# Reading a binder interface: worked problems on a DUF3775 domain

The target is a DUF3775 domain-containing protein from Planctomycetota; the sequence may be one domain of it.

Target sequence: MTLSEVVGEIIRLGDASRAYWDRELPKDHPHYPLILDGEKQTPPPPEDAQILSILESLPEAQIYAVALLMYLGRGDFAADRIPSAIPRVKKMLPTKDLAIDQIMSQTALAEYLADAVAEARRRRIDLDDLASCDAVAVN

The binder is a 75-residue minibinder, made mostly of helices joined by loops.

Starting binder sequence: MLELESIEDAKEALEEFIKSGGVSDEAQAALDDITSFLLRNPEVSPEIKKQIRFFNRGGKKGGLYFAEYLLSELN

Computed backbone of the complex, before any changes:
Amino acid sequence: MTLSEVVGEIIRLGDASRAYWDRELPKDHPHYPLILDGEKQTPPPPEDAQILSILESLPEAQIYAVALLMYLGRGDFAADRIPSAIPRVKKMLPTKDLAIDQIMSQTALAEYLADAVAEARRRRIDLDDLASCDAVAVN
Amino acid sequence: MLELESIEDAKEALEEFIKSGGVSDEAQAALDDITSFLLRNPEVSPEIKKQIRFFNRGGKKGGLYFAEYLLSELN
Repeated sequence: MTLSEVVGEIIRLGDASRAYWDRELPKDHPHYPLILDGEKQTPPPPEDAQILSILESLPEAQIYAVALLMYLGRGDFAADRIPSAIPRVKKMLPTKDLAIDQIMSQTALAEYLADAVAEARRRRIDLDDLASCDAVAVN
Repeated sequence: MLELESIEDAKEALEEFIKSGGVSDEAQAALDDITSFLLRNPEVSPEIKKQIRFFNRGGKKGGLYFAEYLLSELN
């Protein structure tokens, strides 16, 4: 799969996961944001495991490209600052497992990635060039 | 992107989150970074990590209340 296809699939799965949690979690957990003793946890949807499996299957360069896009969509830097953001992201997330953990911890992952795709389209940035960048591949 | 190196850094960031009112996009991004850091930190208790995972599943609503809970538990 190309990076563009990977990101599109993660957005689809992430949207489905958010919809599941928004629908199901309030049924059993009226004390959100805390879970109290004796409350039965709503089981996670299969989409959460599918996103993780996708990330674990990616070449390291593509994992860092996904993290970079997430931060772009979150607004941590402007698109013209992508080259200077790469070493910062790699310094903060020095292993692929840490990068995957950071990506998976983002509740609004699908929204951030969708915003990043839209920004890249506006700027005529080819997402697949990000995955092939030597700076992204270097730790 | 918050560069957190210690639980004390996370506590300071939580205090700034609370002071900010917790509603801006920047505040929400900070809370993402704080909760992610705490989840990865081996000094943070399993009970706190369970609460963070649950908070994340619900879309991080009620972030001010949850930030105060975290500060209380980390002291």

The target's site combines several kinds of surface. Its W21, L25, Y32, P33, L34 and I35 offer a greasy, partly aromatic area. Its R74, R88 and K91 are positively charged, while D22, D76, D101 and D115 are negative. Its Q102, S105, Q106 and T107 form a polar stretch. A binder has to answer each with suitable chemistry.

Structures and binding effects in this document alike are computed inferences, not laboratory observations. Each problem changes the best design so far, and a substitution is kept only if the new design is a better predicted binder.

## K61N

Problem: K61 lies in the binder's loop between helices 3 and 4. What happens when this long, positive side chain becomes a short, neutral amide?

Solution: The design is predicted to bind about as well as before, so K61 stays. K61 forms a salt bridge with the target's D22, and its backbone hydrogen-bonds to Y32. N61 loses both and only grazes Y32 and P33. Perhaps the salt bridge, if exposed to water, contributes little.

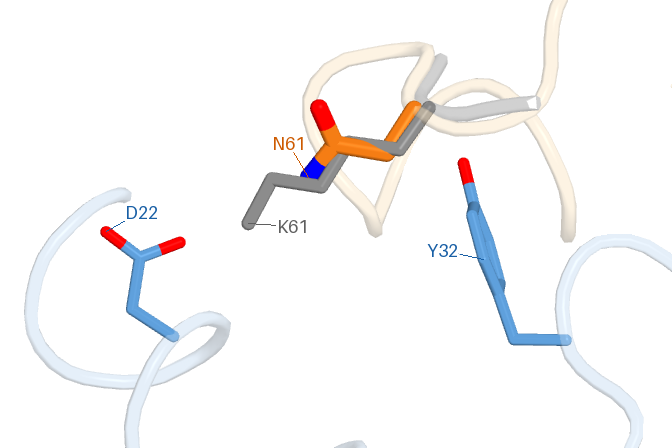
Close-up of K61N with target residues D22 and Y32; the old side chain is gray, the new one orange and the target blue. The close-ups each come from a single predicted structure, whose polar contacts are dashed; a bond that most other predictions lack is treated as absent in the text.

## K50A, F54L and K60V

Problem: Two substitutions fall in helix 3 and one in the loop after it. Can the binder trade K50 for a small alanine, F54 for leucine and K60 for valine?

Solution: This design is predicted to bind worse and is set aside. F54 reaches the target's L25, H29, Y32, P33, L34 and I35; L54 meets only I35 and Q41. K50 had just a slight contact, and A50 has none to speak of. V60 loses K60's backbone hydrogen bond to Y32 and its contact with T107. The smaller, non-aromatic L54 may fill the greasy area less well, but the three changes came together, so none can be blamed alone.

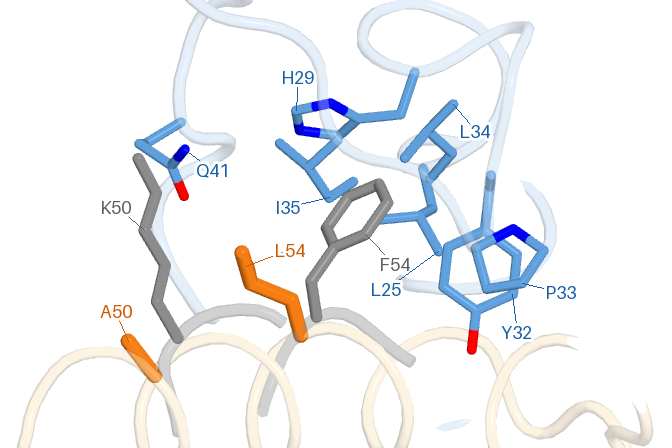
Close-up of F54L and K50A, with target residues L25, H29, Y32, P33, L34, I35 and Q41.

## F55D

Problem: F55 is the next residue along helix 3. What if its aromatic ring gives way to a negative charge?

Solution: The new design underperforms the best design so far in silico, and F55 is retained. F55 rests against the target's Y32 and P33, and its backbone hydrogen-bonds to Y32. D55 keeps only a hydrogen bond to Y32, now from its side chain. Neighboring F54 also loses its contacts with P33 and L34. A likely reason is that a charged group is a poor replacement for a ring beside such a greasy surface.

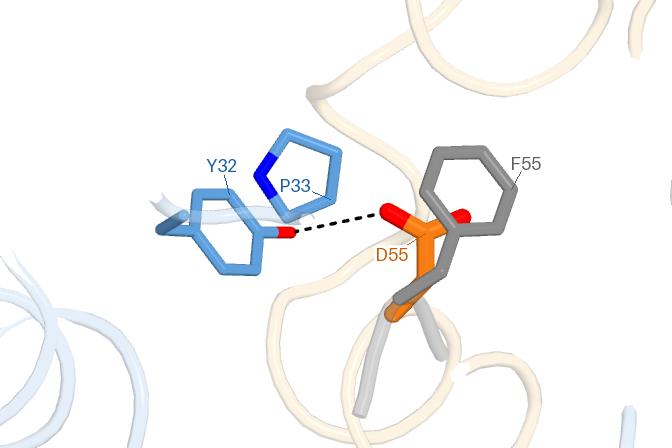
Close-up of F55D, with target residues Y32 and P33.

## Q51N

Problem: Q51, also in helix 3, becomes asparagine: the same amide on a shorter side chain. Does the lost length matter?

Solution: Hardly, it seems. The two designs are predicted to bind about equally well, and Q51 stays. Q51 touches the target's L34 and hydrogen-bonds to the backbone of I35, whereas N51 has only a faint contact with I35. The shorter reach explains the lost contacts, but not why the prediction holds steady.

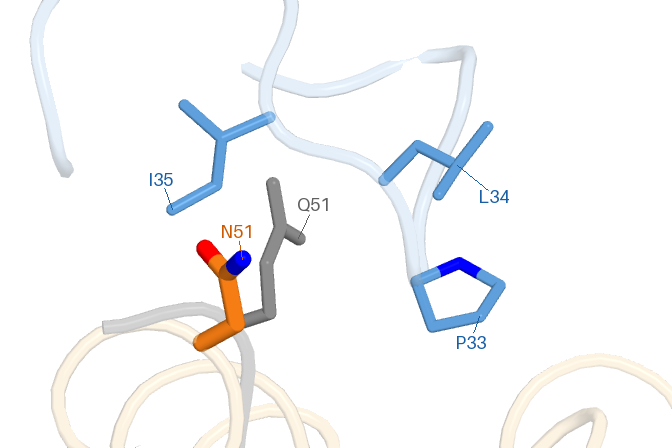
Close-up of Q51N, with target residues P33, L34 and I35.

## D32N

Problem: D32 is in helix 2, facing the target's polar stretch. What does swapping its negative carboxylate for a neutral amide of nearly the same size do?

Solution: The design is predicted to bind more tightly and becomes the best design so far. D32 touches Q106 and hydrogen-bonds to Y112. N32 keeps the Q106 contact but exchanges the Y112 bond for hydrogen bonds to the backbone of S105 and T107. A neutral amide probably suits this polar surface better than a charge does. Some contacts in the loop after helix 3 shift too, so the gain may not be wholly local.

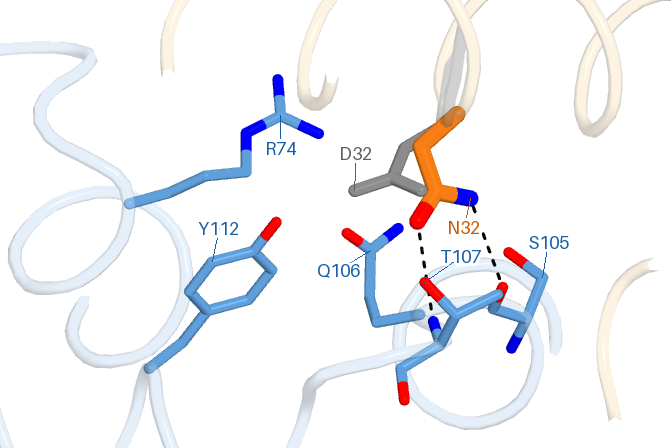
Close-up of D32N, with target residues R74, S105, Q106, T107 and Y112.

## E3F, N56H and G59A

Problem: E3 sits in the loop at the start of the binder, N56 near the end of helix 3 and G59 in the loop that follows. What do phenylalanine, histidine and alanine do there together?

Solution: The combined design is predicted to perform about the same, so none of the three is adopted. F3 gives up E3's salt bridge with the target's R88 but touches K91 as well as M92. H56 replaces N56's side-chain contact with T107 by a backbone hydrogen bond to it. A59, like G59, makes only slight contacts. Gains and losses may cancel, though the contacts cannot settle this.

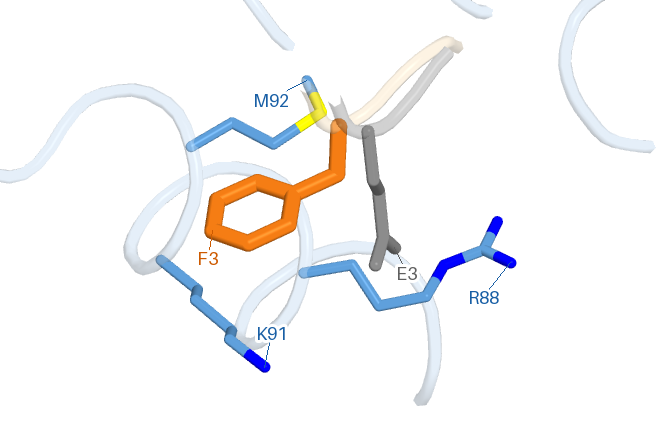
Close-up of E3F, with target residues R88, K91 and M92.

## M1Y, L2V and K61I

Problem: Two substitutions alter the binder's first residues, and the third returns to the loop before helix 4. Can tyrosine, valine and isoleucine serve in place of M1, L2 and K61?

Solution: The design is predicted to bind far worse, and all three are rejected. M1 lies against the target's Y71, D76, R88, V89 and M92; Y1 holds only Y71 and M92 in that way, although it keeps the backbone hydrogen bond to D76 and adds a side-chain one to the backbone of M92. V2 loses L2's slight contact with M92. I61 gives up the salt bridge with D22 for a contact with Y32. One plausible factor is that the bulkier, stiffer tyrosine fits less well than flexible methionine, but the changes cannot be separated.

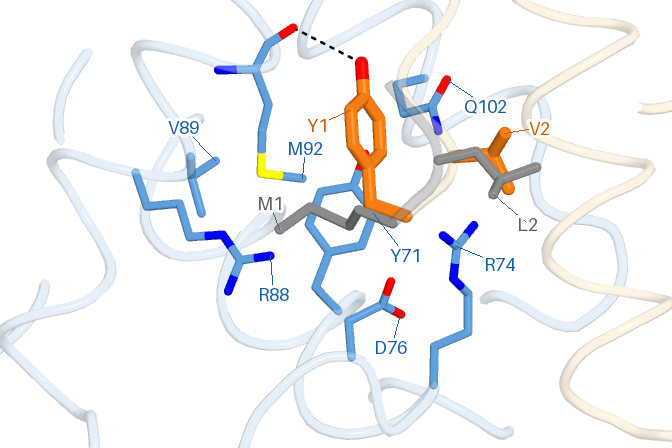
Close-up of M1Y and L2V, with target residues Y71, R74, D76, R88, V89, M92 and Q102.

## D25K

Problem: D25 is in helix 2. What follows from reversing its charge, with a longer side chain as well?

Solution: The new design outperforms the previous one in silico and is carried forward. D25 makes no lasting contact with the target. K25 forms a salt bridge with D115, hydrogen-bonds to the backbone of G73, and lies against R74 and Y112. The inference is simple: a long, positive side chain can reach a negative partner that the short, negative one could not use.

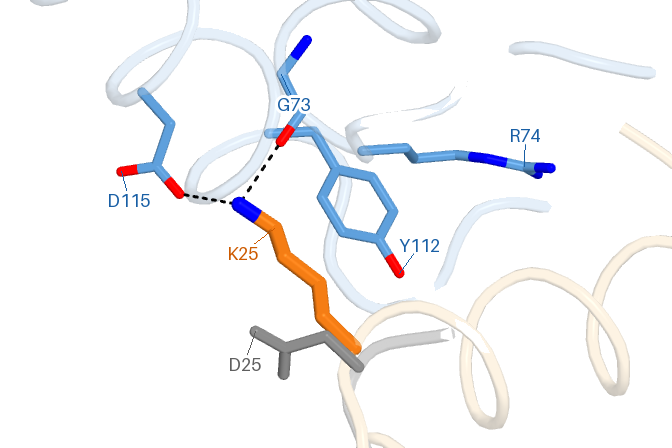
Close-up of D25K, with target residues G73, R74, Y112 and D115.

## S72K

Problem: S72 is near the end of helix 4. Does a long, positive lysine help here too?

Solution: No change of note is predicted, and S72 remains. Neither S72 nor K72 makes a lasting contact with the target. Added charge and length probably count for little where there is no partner within reach.

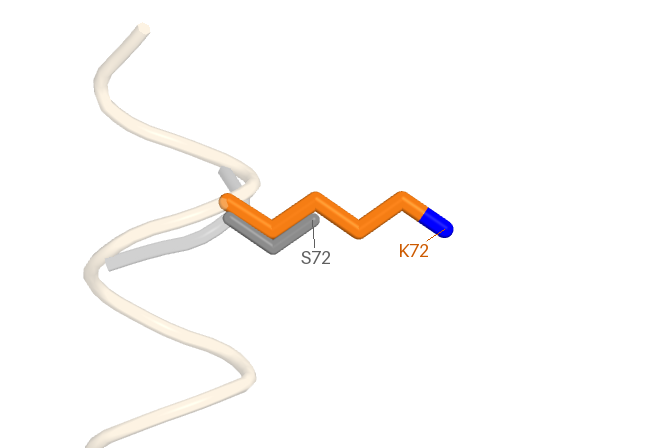
Close-up of S72K, with no target residue near enough to be drawn.

## R57Q

Problem: R57 is toward the end of helix 3. Can a shorter, neutral glutamine take its place?

Solution: It can, without a predicted gain: the designs rank about level, and R57 is kept. Both residues make a backbone hydrogen bond to the target's R18 and rest against W21. Q57 loses R57's side-chain hydrogen bonds to Q41 and to the backbone of T42. The contacts that survive may be the ones that matter more.

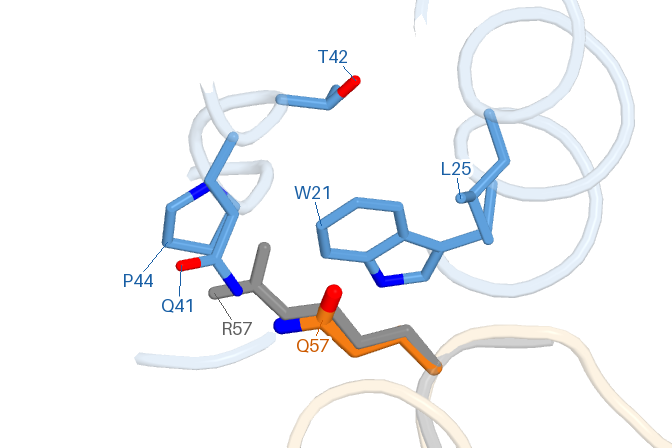
Close-up of R57Q, with target residues W21, L25, Q41, T42 and P44.

## E3R, K60M and G62Q

Problem: All three substitutions are in loops, one at the start of the binder and two between helices 3 and 4. What do a reversed charge at E3, a greasy side chain at K60 and a polar one at G62 achieve together?

Solution: Together they make a better predicted binder, the new best design so far. R3 loses E3's salt bridge with R88 and sits near the like-charged K91, while still touching M92. M60 gains a backbone hydrogen bond to Y32 and a contact with T107. Q62 hydrogen-bonds to the backbone of Y32 and rests against P33, where G62 had only a slight contact. The new loop contacts may outweigh the less favorable charge at R3, but the credit cannot be divided.

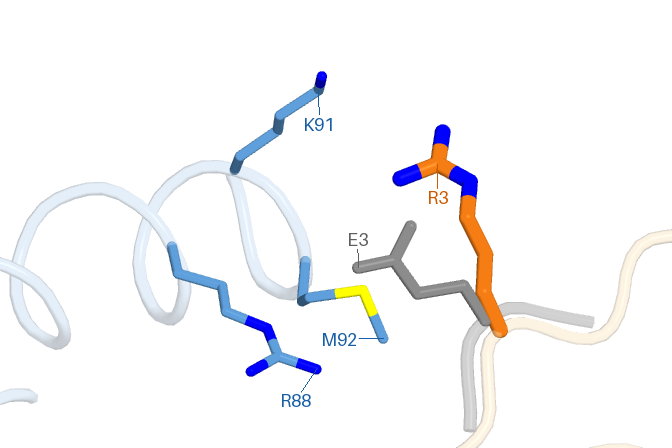
Close-up of E3R, with target residues R88, K91 and M92.

## R40H, R57F and G58V

Problem: R40 is in helix 2; R57 and G58 are neighbors in helix 3. How does the binder fare with histidine, phenylalanine and valine at these sites?

Solution: It is predicted to bind far more weakly, and the previous best stands. H40 trades R40's hydrogen bond to Q102 for contacts with D101. F57 still touches W21 but loses the hydrogen bond to Q41, and its backbone now bonds to W21 instead of R18. V58 gains contacts with W21, L25 and Y32. More greasy contact, then, does not ensure a better prediction; the added bulk may disturb the fit, though no single change can be singled out.

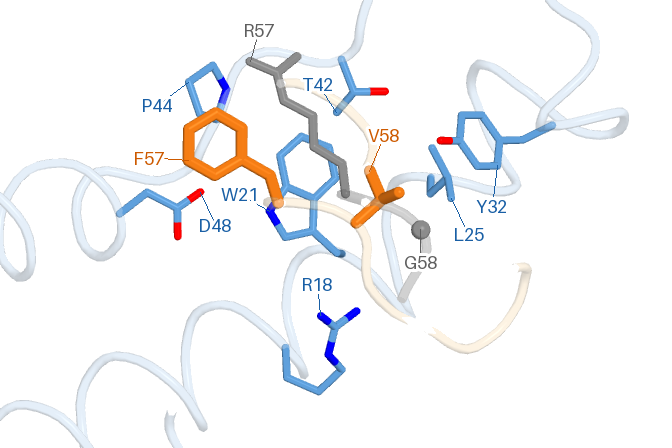
Close-up of R57F and G58V, with target residues R18, W21, L25, Y32, T42, P44 and D48.

## F55V

Problem: Position 55 again, this time with a side chain that stays greasy but is smaller and has no ring. Is greasiness enough?

Solution: Apparently not, as this design is predicted to bind worse, and F55 stays. V55 still rests against P33 but loses the backbone hydrogen bond to Y32, and R57 loses its own to R18. Along with F55D, this suggests that the size or aromatic character of phenylalanine matters here, not just its dislike of water.

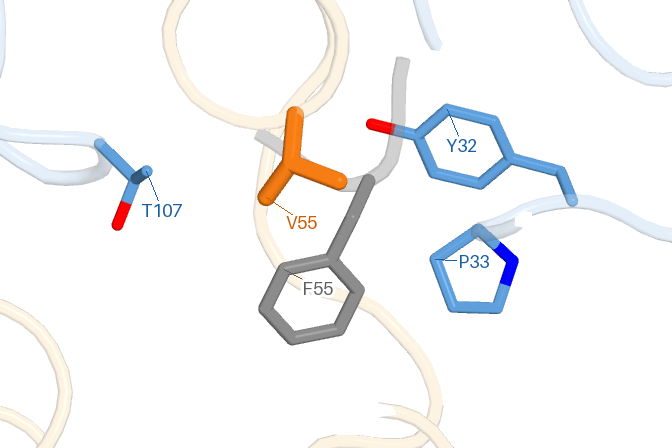
Close-up of F55V, with target residues Y32, P33 and T107.

## R3D

Problem: R3 arrived as part of a group. What if its charge is reversed, on a shorter side chain?

Solution: The prediction is about the same, so R3 is left in place. D3 no longer sits near K91 as a like charge, yet it forms no salt bridge there; both residues touch M92. The charge at this loop position seems to have little influence.

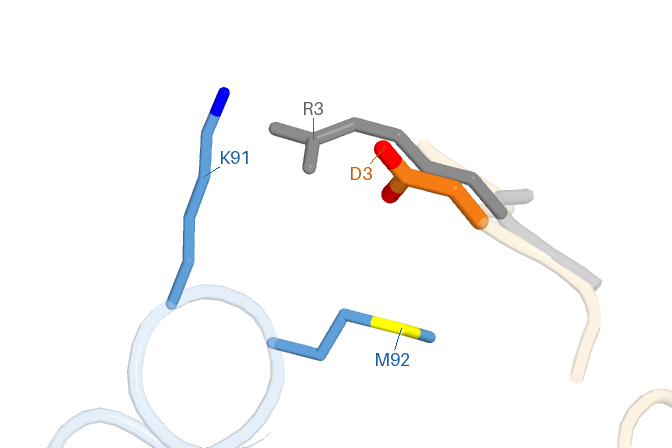
Close-up of R3D, with target residues K91 and M92.

## R57S

Problem: Serine is smaller still than glutamine. Does position 57 tolerate it?

Solution: Yes: the design is predicted to bind about equally well, though R57 is retained. S57 keeps the backbone hydrogen bond to R18 and the contact with W21, losing only the side-chain bond to Q41. As with R57Q, that bond appears to add little.

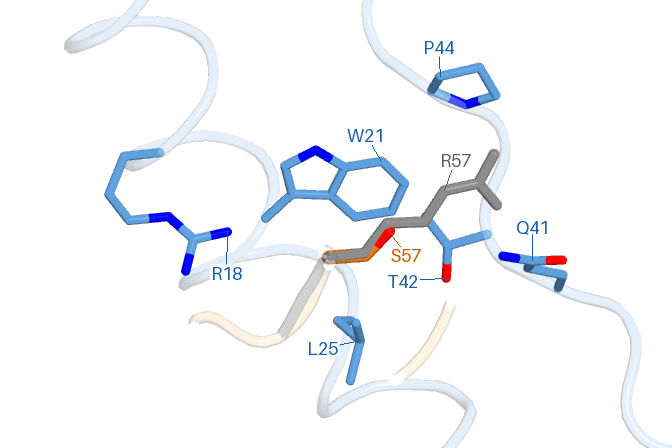
Close-up of R57S, with target residues R18, W21, L25, Q41, T42 and P44.

## Q51L

Problem: Position 51 now receives a greasy side chain of similar size to glutamine. Does it profit from the greasy target surface nearby?

Solution: No clear difference is predicted, and Q51 stays. L51 touches I35 rather than L34 and loses the hydrogen bond to I35's backbone. Elsewhere, K25 loses its contact with Y112 and F55 its contact with P33. The new greasy contact may simply offset what is lost.

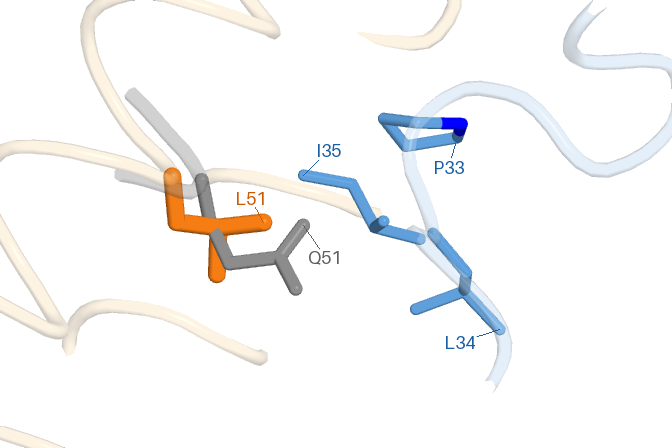
Close-up of Q51L, with target residues P33, L34 and I35.

## The final design

The overall best design carries E3R, D25K, D32N, K60M and G62Q, and is predicted to bind far better than the starting design.

Final binder sequence: MLRLESIEDAKEALEEFIKSGGVSKEAQAALNDITSFLLRNPEVSPEIKKQIRFFNRGGMKQGLYFAEYLLSELN

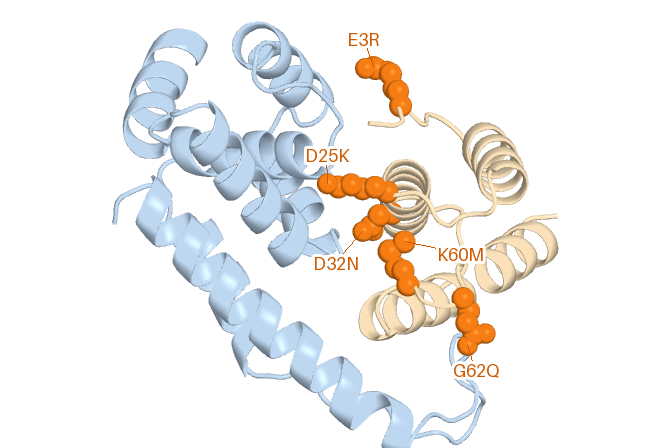
The whole final complex, with the target pale blue, the binder pale orange and the side chains that differ from the starting design shown as orange spheres.

## What this target wants from a binder

The predictions favor a large aromatic side chain at binder position 55, against the target's Y32 and P33: both aspartate and valine are predicted to be worse. F54 covers still more of the greasy surface and is best kept, although its replacement was tested only alongside other changes.

On helix 2, the predictions favor a long, positive side chain at position 25, where lysine can reach D115, and a neutral amide at position 32, facing the backbone of S105 and T107. These are the clearest gains, since each substitution was made alone. In the loop after helix 3, M60 and Q62 look useful beside Y32, P33 and T107, but they arrived together with R3, so their separate worth is unknown.

Other positions look forgiving. Position 51 accepts asparagine or leucine, position 57 accepts glutamine or serine, and K61 can become asparagine, all with little predicted change. Position 3 seems indifferent to the sign of its charge, and position 72 is too far from the target to matter much.

What to avoid is a charge or a smaller side chain in place of F55. Caution is also wise with grouped changes to M1, L2 and K61, or to R40, R57 and G58: both groups are predicted to be far worse, for reasons that remain unseparated. The broader lesson is to match each side chain to the partner within its reach, and not to judge a design by its number of contacts alone.